The target was the sensory transduction protein regX3 from Planctomycetia, or possibly one domain of it.

Target sequence: MTHILVAEDSFALANLLDFVLKSAGFEVDLRRTGGAALKAGMERSYDLILLDQQMPLLTGVGVIEALRTDGPNQSTPIFLCTAKTHELDLEDIQGRLAVTDIFHKPFSPKNLVERLKTAIPVAANG

The binder was a nanobody, with three binding loops (CDR1, CDR2 and CDR3) on a supporting framework.

Starting sequence: QVQLQESGGGLVQAGGSLRLSCAASGNIFNIYLMGWYRQAPGKERELVASIIVTGGTLYADSVKGRFTISRDNAKNTVYLQMNSLKPEDTAVYYCAAIRVRITPDGYLFEDPSQYWGQGTQVTVSS

A model of the two together, with the target as the first chain:
Amino acid sequence: MTHILVAEDSFALANLLDFVLKSAGFEVDLRRTGGAALKAGMERSYDLILLDQQMPLLTGVGVIEALRTDGPNQSTPIFLCTAKTHELDLEDIQGRLAVTDIFHKPFSPKNLVERLKTAIPVAANG
Amino acid sequence: QVQLQESGGGLVQAGGSLRLSCAASGNIFNIYLMGWYRQAPGKERELVASIIVTGGTLYADSVKGRFTISRDNAKNTVYLQMNSLKPEDTAVYYCAAIRVRITPDGYLFEDPSQYWGQGTQVTVSS
Repeated sequence: MTHILVAEDSFALANLLDFVLKSAGFEVDLRRTGGAALKAGMERSYDLILLDQQMPLLTGVGVIEALRTDGPNQSTPIFLCTAKTHELDLEDIQGRLAVTDIFHKPFSPKNLVERLKTAIPVAANG
Repeated sequence: QVQLQESGGGLVQAGGSLRLSCAASGNIFNIYLMGWYRQAPGKERELVASIIVTGGTLYADSVKGRFTISRDNAKNTVYLQMNSLKPEDTAVYYCAAIRVRITPDGYLFEDPSQYWGQGTQVTVSS
């Protein structure tokens, strides 16, 4: 069973993501803050991490920087969601932080599941 | 702008059954997900069951096989049939609804809106 960490501070969007991913057969750990997501990512490894960029206090990029420095998720595939792609240096983030893909909001549930399954060959075959 | 009205809570002996109802009114266009959460004293609010407009469902492990969620789209009403009730099911049960955007190609997750009912008490005596 593929295990995903999801960080999303919007309660409504977090619940939609939880529903969509669990319905697709993923096991999901959902966190509502960057700090809680970082704590979870330091305590155990995941098959994929999905992070919202726009979170108060600790952004998605901030979580990624910490996860790539220490802990069991230094090479875990990470997807970053943002409504404001233009505010990011995409080549630096994808190169330096090894972010697997960047999802622009808004997104469809179908497209999200398809892109995640492509990035996780074992879960995509399930 | 969405109003949710729960009913059907009450006191029941262990092993018994209750049926909760939640009717949505107001600006109910594009309600995608409806569901039930519960909160016991001293605990965090947790998902019990949810259902999307096309009939897909998700259940918490603690209630799977005992609870059934259903939806009447014509009445914008969701039901939770609770069988084989246990004292640990004692909680305030909250109805929730999530609106999303619709496009010709399907549903689009962009800053969805989530609404809550005021809650209904379920008490299961031993």

The target site was largely hydrophobic, combining a helical stretch from Phe11 to Lys22 with a segment from Pro106 to Pro109. The binder's CDR1 and CDR2 lay against the helix, while CDR3 spanned both parts. Nothing was tested in a laboratory: all structures and effects on binding were computed. At each step, a script mutated the best design so far, called the baseline.

## Step 1: Two leucines

I98L and V100L changed two CDR3 residues lying against target Leu16, with Ile98 also touching target Ala12. The predicted effect was strongly negative, and no reliable binding arrangement emerged. Both positions stayed hydrophobic, so side-chain shape may have mattered.

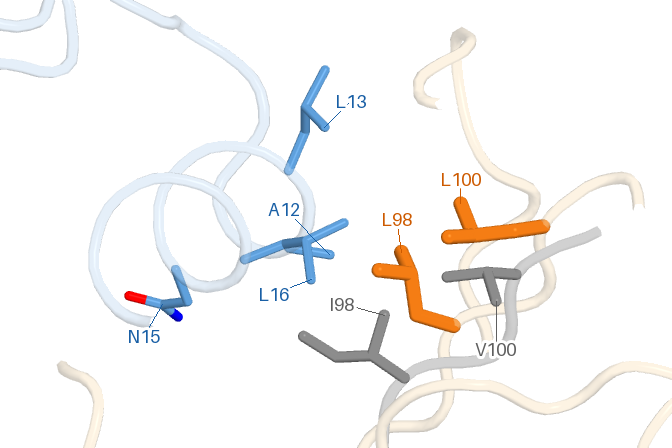
I98L and V100L near target Ala12 and Leu16, with old side chains gray, new ones orange and target residues blue. Each close-up shows one of several predicted models, with close polar atoms joined by dashes; the description keeps to bonds found in a majority of the models.

## Step 2: Along CDR3

Y107F, E110D and P112V came next. Binder Tyr107 had grazed target Ser108 and Pro109, Glu110 had met target Pro106, and Pro112 had covered target Ala12, Leu13 and Leu16. The set was expected to hurt badly. The complex was too uncertain to reveal why.

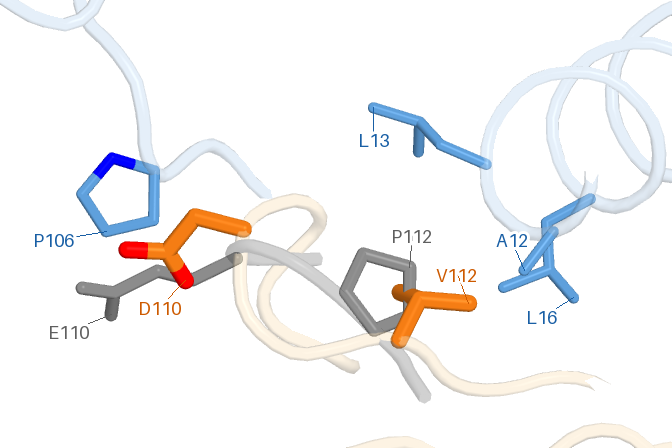
P112V and E110D with target Ala12, Leu13, Leu16 and Pro106.

## Step 3: CDR2 and position 113

I52V and L58W altered two CDR2 contacts with target Phe19, the latter also reaching target Lys22, while S113I replaced a CDR3 serine skimming target Ala12. The prediction was sharply negative, with no dependable placement of the binder. Tryptophan may have crowded the helix, although its effect was not isolated.

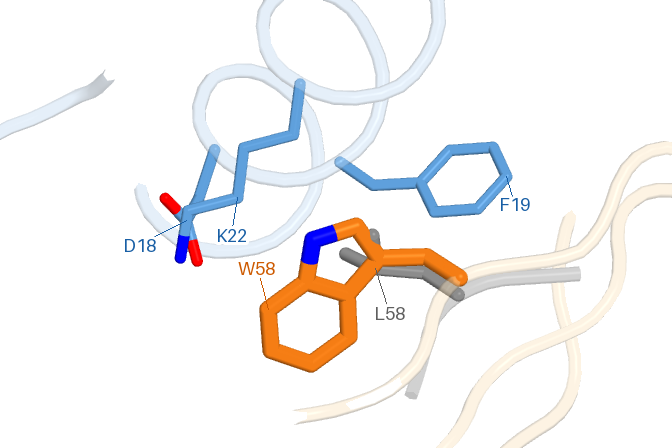
L58W beside target Asp18, Phe19 and Lys22.

## Step 4: Adjacent phenylalanines

Y107F and L108F changed neighbors in CDR3. The tyrosine had brushed target Ser108 and Pro109, and the leucine had rested on target Pro106 and Ser108. This pair was expected to hurt. Without a trustworthy structure, the cause stayed open.

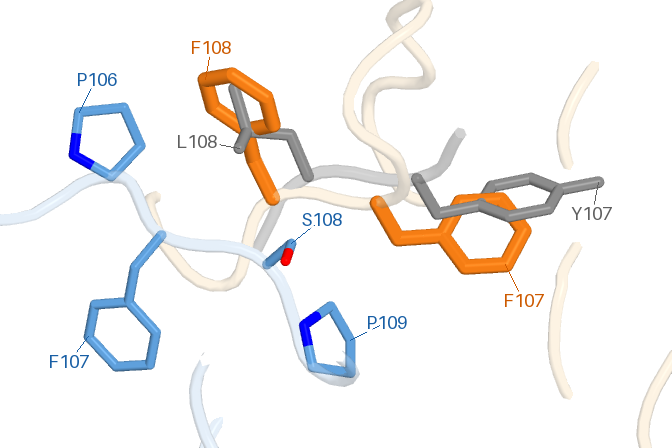
L108F and Y107F along target Pro106 to Pro109.

## Step 5: CDR3 across the site

I98Y replaced the isoleucine on target Ala12 and Leu16, Y107I the tyrosine grazing target Ser108 and Pro109, and E110D the glutamate on target Pro106. The predicted effect was positive, and all three entered the baseline.

Binder Tyr98 kept the old contacts and added packing and a hydrogen bond to target Asn15. Ile107 settled against target Pro109, and Asp110 still met target Pro106. Elsewhere, binder Phe109 gained target Leu17, while framework Tyr37 lost target Phe11. Tyrosine plausibly suited this patch by offering both a ring for packing and a hydroxyl for a polar neighbor, though the gain belonged to the whole set.

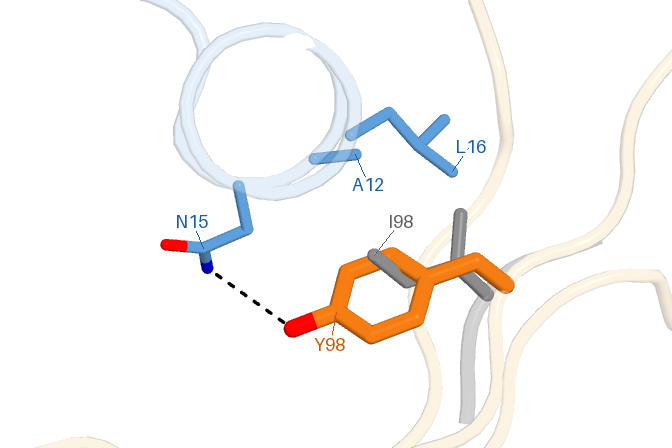
I98Y with target Ala12, Asn15 and Leu16.

## Step 6: Four positions in two loops

I52T changed a contact with target Phe19, Y98I the hydrogen-bond partner of target Asn15, I107F a contact with target Pro109, and P112V the proline on the target helix. Together they were expected to hurt greatly. The binder could not be placed reliably; undoing two recently adopted residues may have contributed.

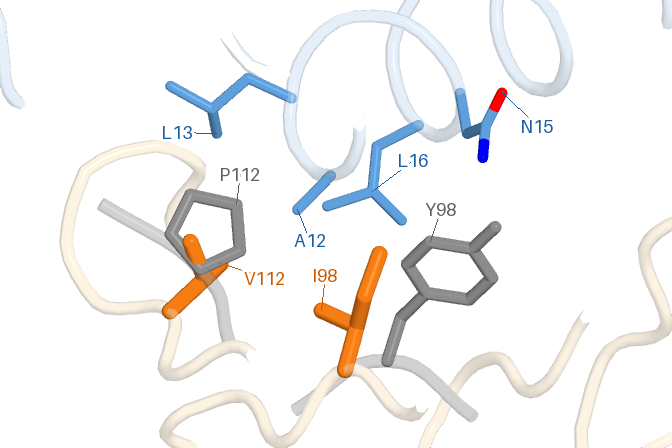
Y98I and P112V near target Ala12, Leu13, Asn15 and Leu16.

## Step 7: Two light contacts

Y32T in CDR1 and I51P in CDR2 replaced residues that by now only skimmed target Leu16 and Phe19, respectively. A large negative effect was predicted, with no convincing complex. Such light contacts explained little, but proline lacks a backbone NH and might have disturbed the nanobody's fold.

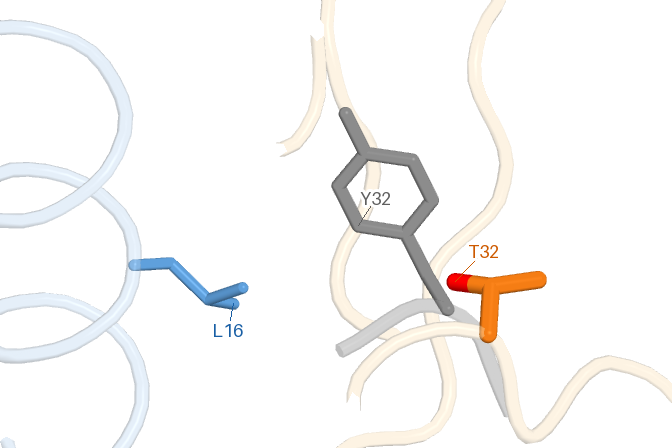
Y32T near target Leu16, with the variant laid onto the earlier design's pose.

## Step 8: Aromatics at 52 and 114

I52F replaced the CDR2 isoleucine on target Phe19, and Q114F the CDR3 glutamine on target Phe11 and Ala12. These mutations were expected to hurt severely. The binding geometry became uncertain, perhaps because one or both rings were too bulky.

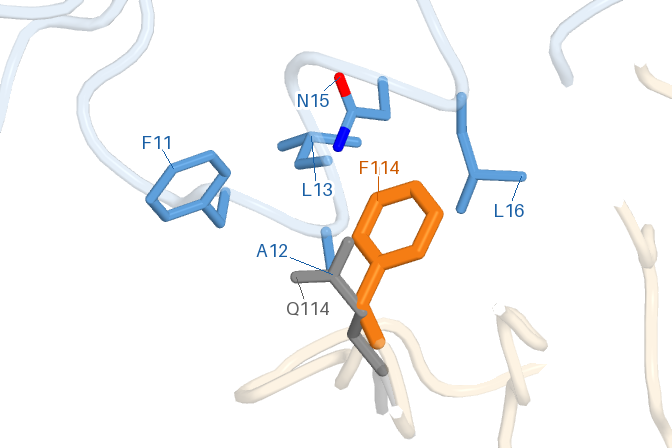
Q114F near target Phe11 and Ala12, overlaid on the earlier design's pose.

## Step 9: All three loops

Y32W, I52S, P112V and Q114I all faced the target helix. There the tyrosine had grazed Leu16, the isoleucine had met Phe19, the proline had covered Ala12, Leu13 and Leu16, and the glutamine had touched Phe11 and Ala12. The combination was expected to help and became the baseline.

Binder Trp32 spread across target Leu16, Phe19 and Val20. Ser52 and Ile114 kept their predecessors' partners, while Val112 lost target Leu13. Binder Tyr37 and Val100 also lost their packing on target Asn15 and Leu16, respectively. Tryptophan's broad ring on a hydrophobic patch may have outweighed these losses, but it was never tested alone.

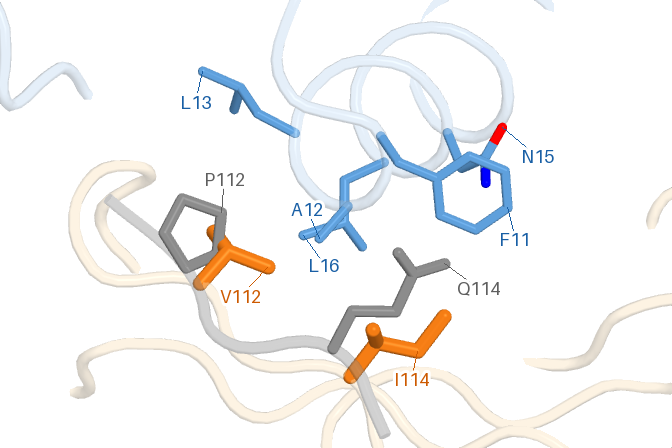
P112V and Q114I against target Phe11, Ala12, Leu13 and Leu16.

## Step 10: CDR1 and CDR3

L33V, Y98F, L108M and F109H were combined. Binder Leu33 had touched target Leu16 and Phe19, Tyr98 had bonded to target Asn15, and Leu108 had lain along target Pro106 to Ser108. Binder Phe109 had nestled among target Leu13, Leu16, Leu17, Val20, Phe107 and Pro109.

The predicted effect was heavily negative, leaving no credible arrangement. Putting polar histidine in a hydrophobic pocket and removing the tyrosine hydroxyl were both plausible causes.

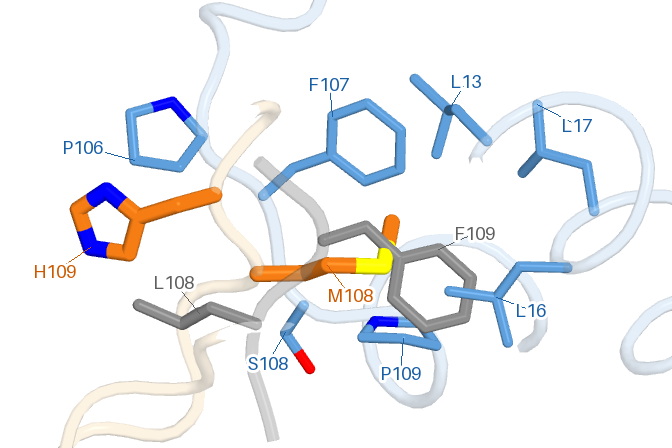
F109H and L108M among target Leu13, Leu16, Leu17 and Pro106 to Pro109.

## Step 11: Smaller side chains

W32Y, L58A, Y98L and V112A trimmed residues that together covered the target helix at Ala12, Asn15, Leu16, Phe19, Val20 and Lys22. This was expected to hurt substantially. No clear binding mode remained, possibly because too much packing surface disappeared at once.

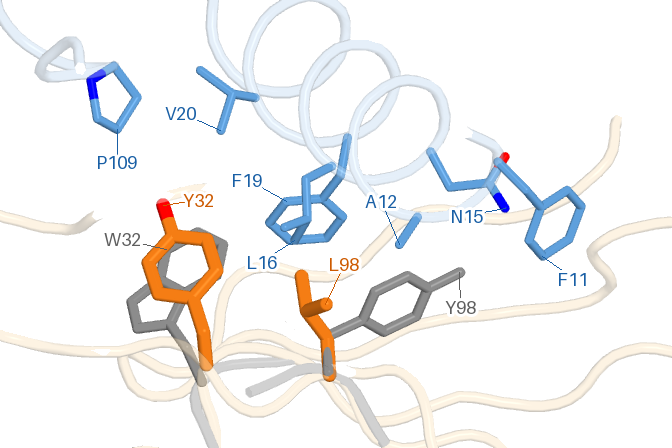
Y98L and W32Y near target Asn15, Leu16, Phe19 and Val20, superimposed on the earlier design's pose.

## Step 12: One mutation per loop

W32F changed the ring on target Leu16, Phe19 and Val20, T57N a CDR2 residue brushing target Phe19, and F109L the ring in the pocket. The prediction was strongly negative.

Binder Leu109 retained a backbone hydrogen bond to target Phe107 but lost target Leu13, Leu17 and Val20. Phe32 fell short of target Val20, Tyr98 lost target Leu16, and Asn57 stayed peripheral. The smaller side chains at 32 and 109 probably left hydrophobic surface poorly covered.

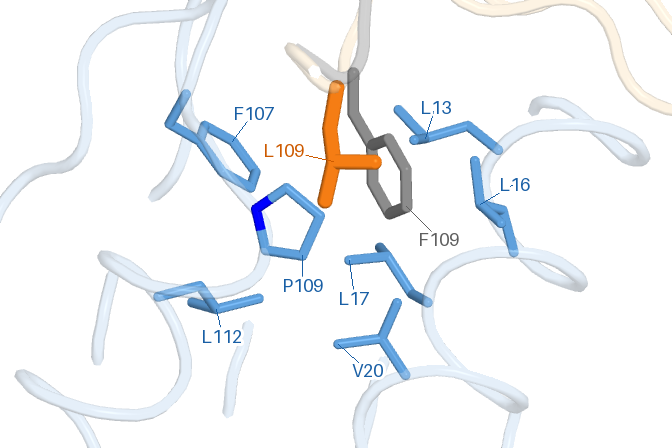
F109L amid target Leu13, Leu16, Leu17, Val20 and Phe107.

## Step 13: Three CDR3 hydrophobics

F109L returned to the pocket alongside I107V and I114T, which replaced isoleucines on target Pro109 and on target Phe11 and Ala12, respectively. The trio was expected to hurt considerably. Reduced hydrophobic bulk was a possible reason, though the structure was too doubtful to confirm it.

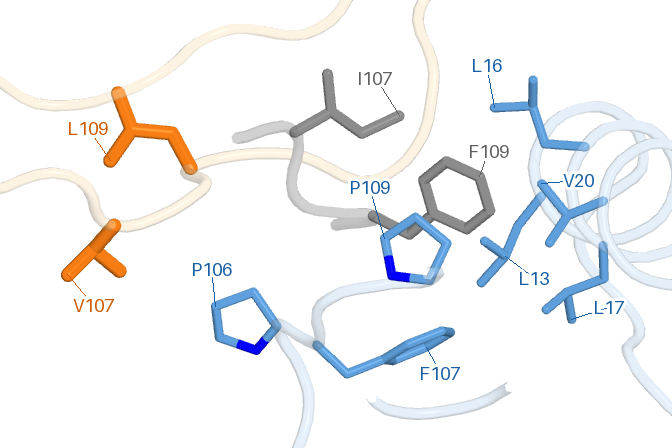
F109L and I107V near target Leu16, Phe107 and Pro109, laid onto the earlier design's pose.

## Step 14: Positions 57 and 109

Here the pocket mutation F109L came only with T57A, at the threonine grazing target Phe19. The predicted effect was negative.

Binder Ala57 made no stable contact. Leu109 kept the backbone bond and gained target Ser108, but again missed target Leu13, Leu17 and Val20. Binder Trp32, Tyr98 and Leu108 also lost packing, although Val112 reached target Leu13. Since the threonine had made little contact, an underfilled pocket was the likelier explanation.

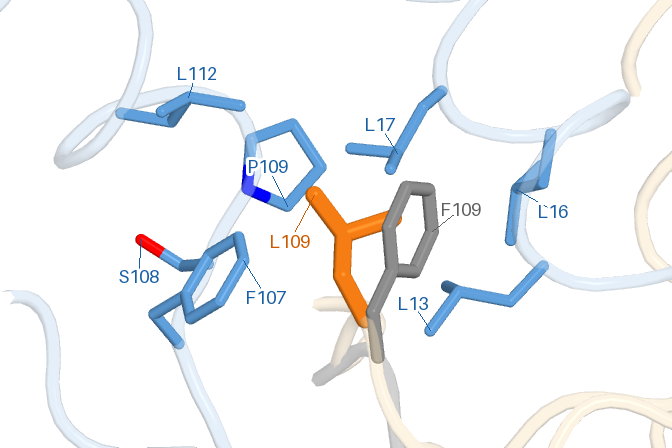
F109L with target Leu13, Leu17, Phe107 and Ser108.

## Step 15: Two reversions

S52I and I107Y restored starting residues where serine had met target Phe19 and isoleucine target Pro109. Reverting them was expected to hurt. Binder Ile52 still packed against target Phe19, but Tyr107 only skimmed target Phe107 to Pro109, and binder Phe109 lost target Leu17. Compact isoleucine seemed to fit against the target proline better than tyrosine did.

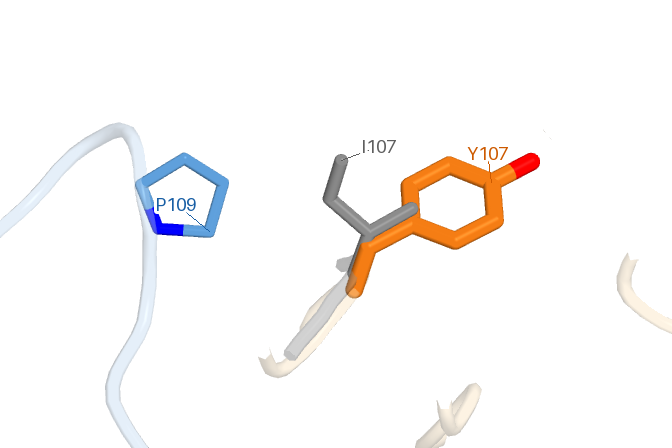
I107Y beside target Pro109.

## Step 16: Four reversions

S52I and I107Y were repeated with D110E, at the contact with target Pro106, and V112P, at the contact with target Ala12 and Leu16. The predicted effect was strongly negative, and the binder's placement was unresolved. The added pair apparently deepened the loss in this setting, but their roles could not be separated.

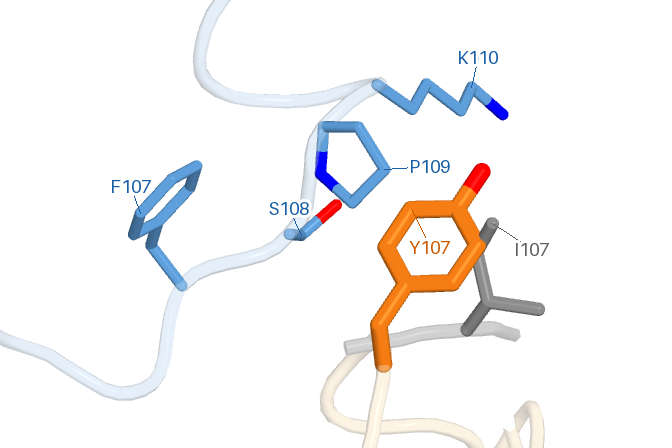
I107Y near target Phe107 to Lys110, overlaid on the earlier design's pose.

## Step 17: Positions 112 and 113

V112P replaced the CDR3 valine on target Ala12 and Leu16, and S113K a serine with no lasting target contact. The pair was expected to help, and both were kept.

Binder Pro112 regained target Leu13, and Val100 again met target Leu16, while Lys113 merely brushed target Ala12. Proline may have stiffened the loop in a shape that suited the helix. However, both proline and valine had appeared in gains and losses, so context probably mattered, and lysine may have contributed.

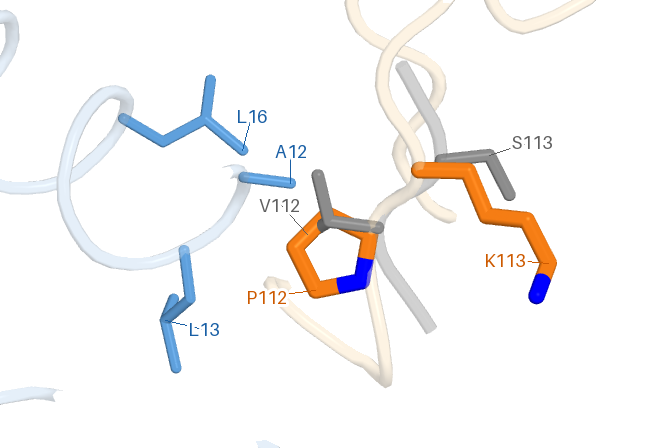
V112P and S113K near target Ala12, Leu13 and Leu16.

## What the predictions favored

Step 17 gave the best design, predicted to be far better than the start. It carried Y32W, I52S, I98Y, Y107I, E110D, S113K and Q114I.

Final sequence: QVQLQESGGGLVQAGGSLRLSCAASGNIFNIWLMGWYRQAPGKERELVASISVTGGTLYADSVKGRFTISRDNAKNTVYLQMNSLKPEDTAVYYCAAYRVRITPDGILFDDPKIYWGQGTQVTVSS

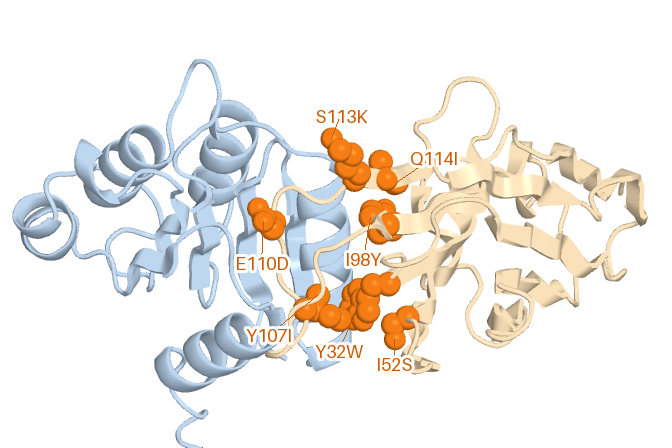
The final complex, with the target pale blue, the binder pale orange and side chains differing from the start as orange spheres.

The predictions favored three aromatic anchors on the binder: Phe109 filling the pocket and bonding through its backbone to target Phe107, Trp32 covering target Leu16, Phe19 and Val20, and Tyr98 hydrogen-bonding to target Asn15.

Around them, the preferred binder residues were mostly compact and hydrophobic: Ile107 and Leu108 along target Phe107 to Pro109, Pro112 and Ile114 near the start of the helix, and Leu33 and Leu58 on target Phe19. Small polar residues were accommodated at binder positions 52 and 110.

Because mutations always came in groups, these preferences remained inferences. The combinations to avoid were those that made binder position 109 smaller or polar, shrank the aromatics at 32 or 98, put aromatic rings at 52, 58, 107, 108 or 114, or introduced proline at 51.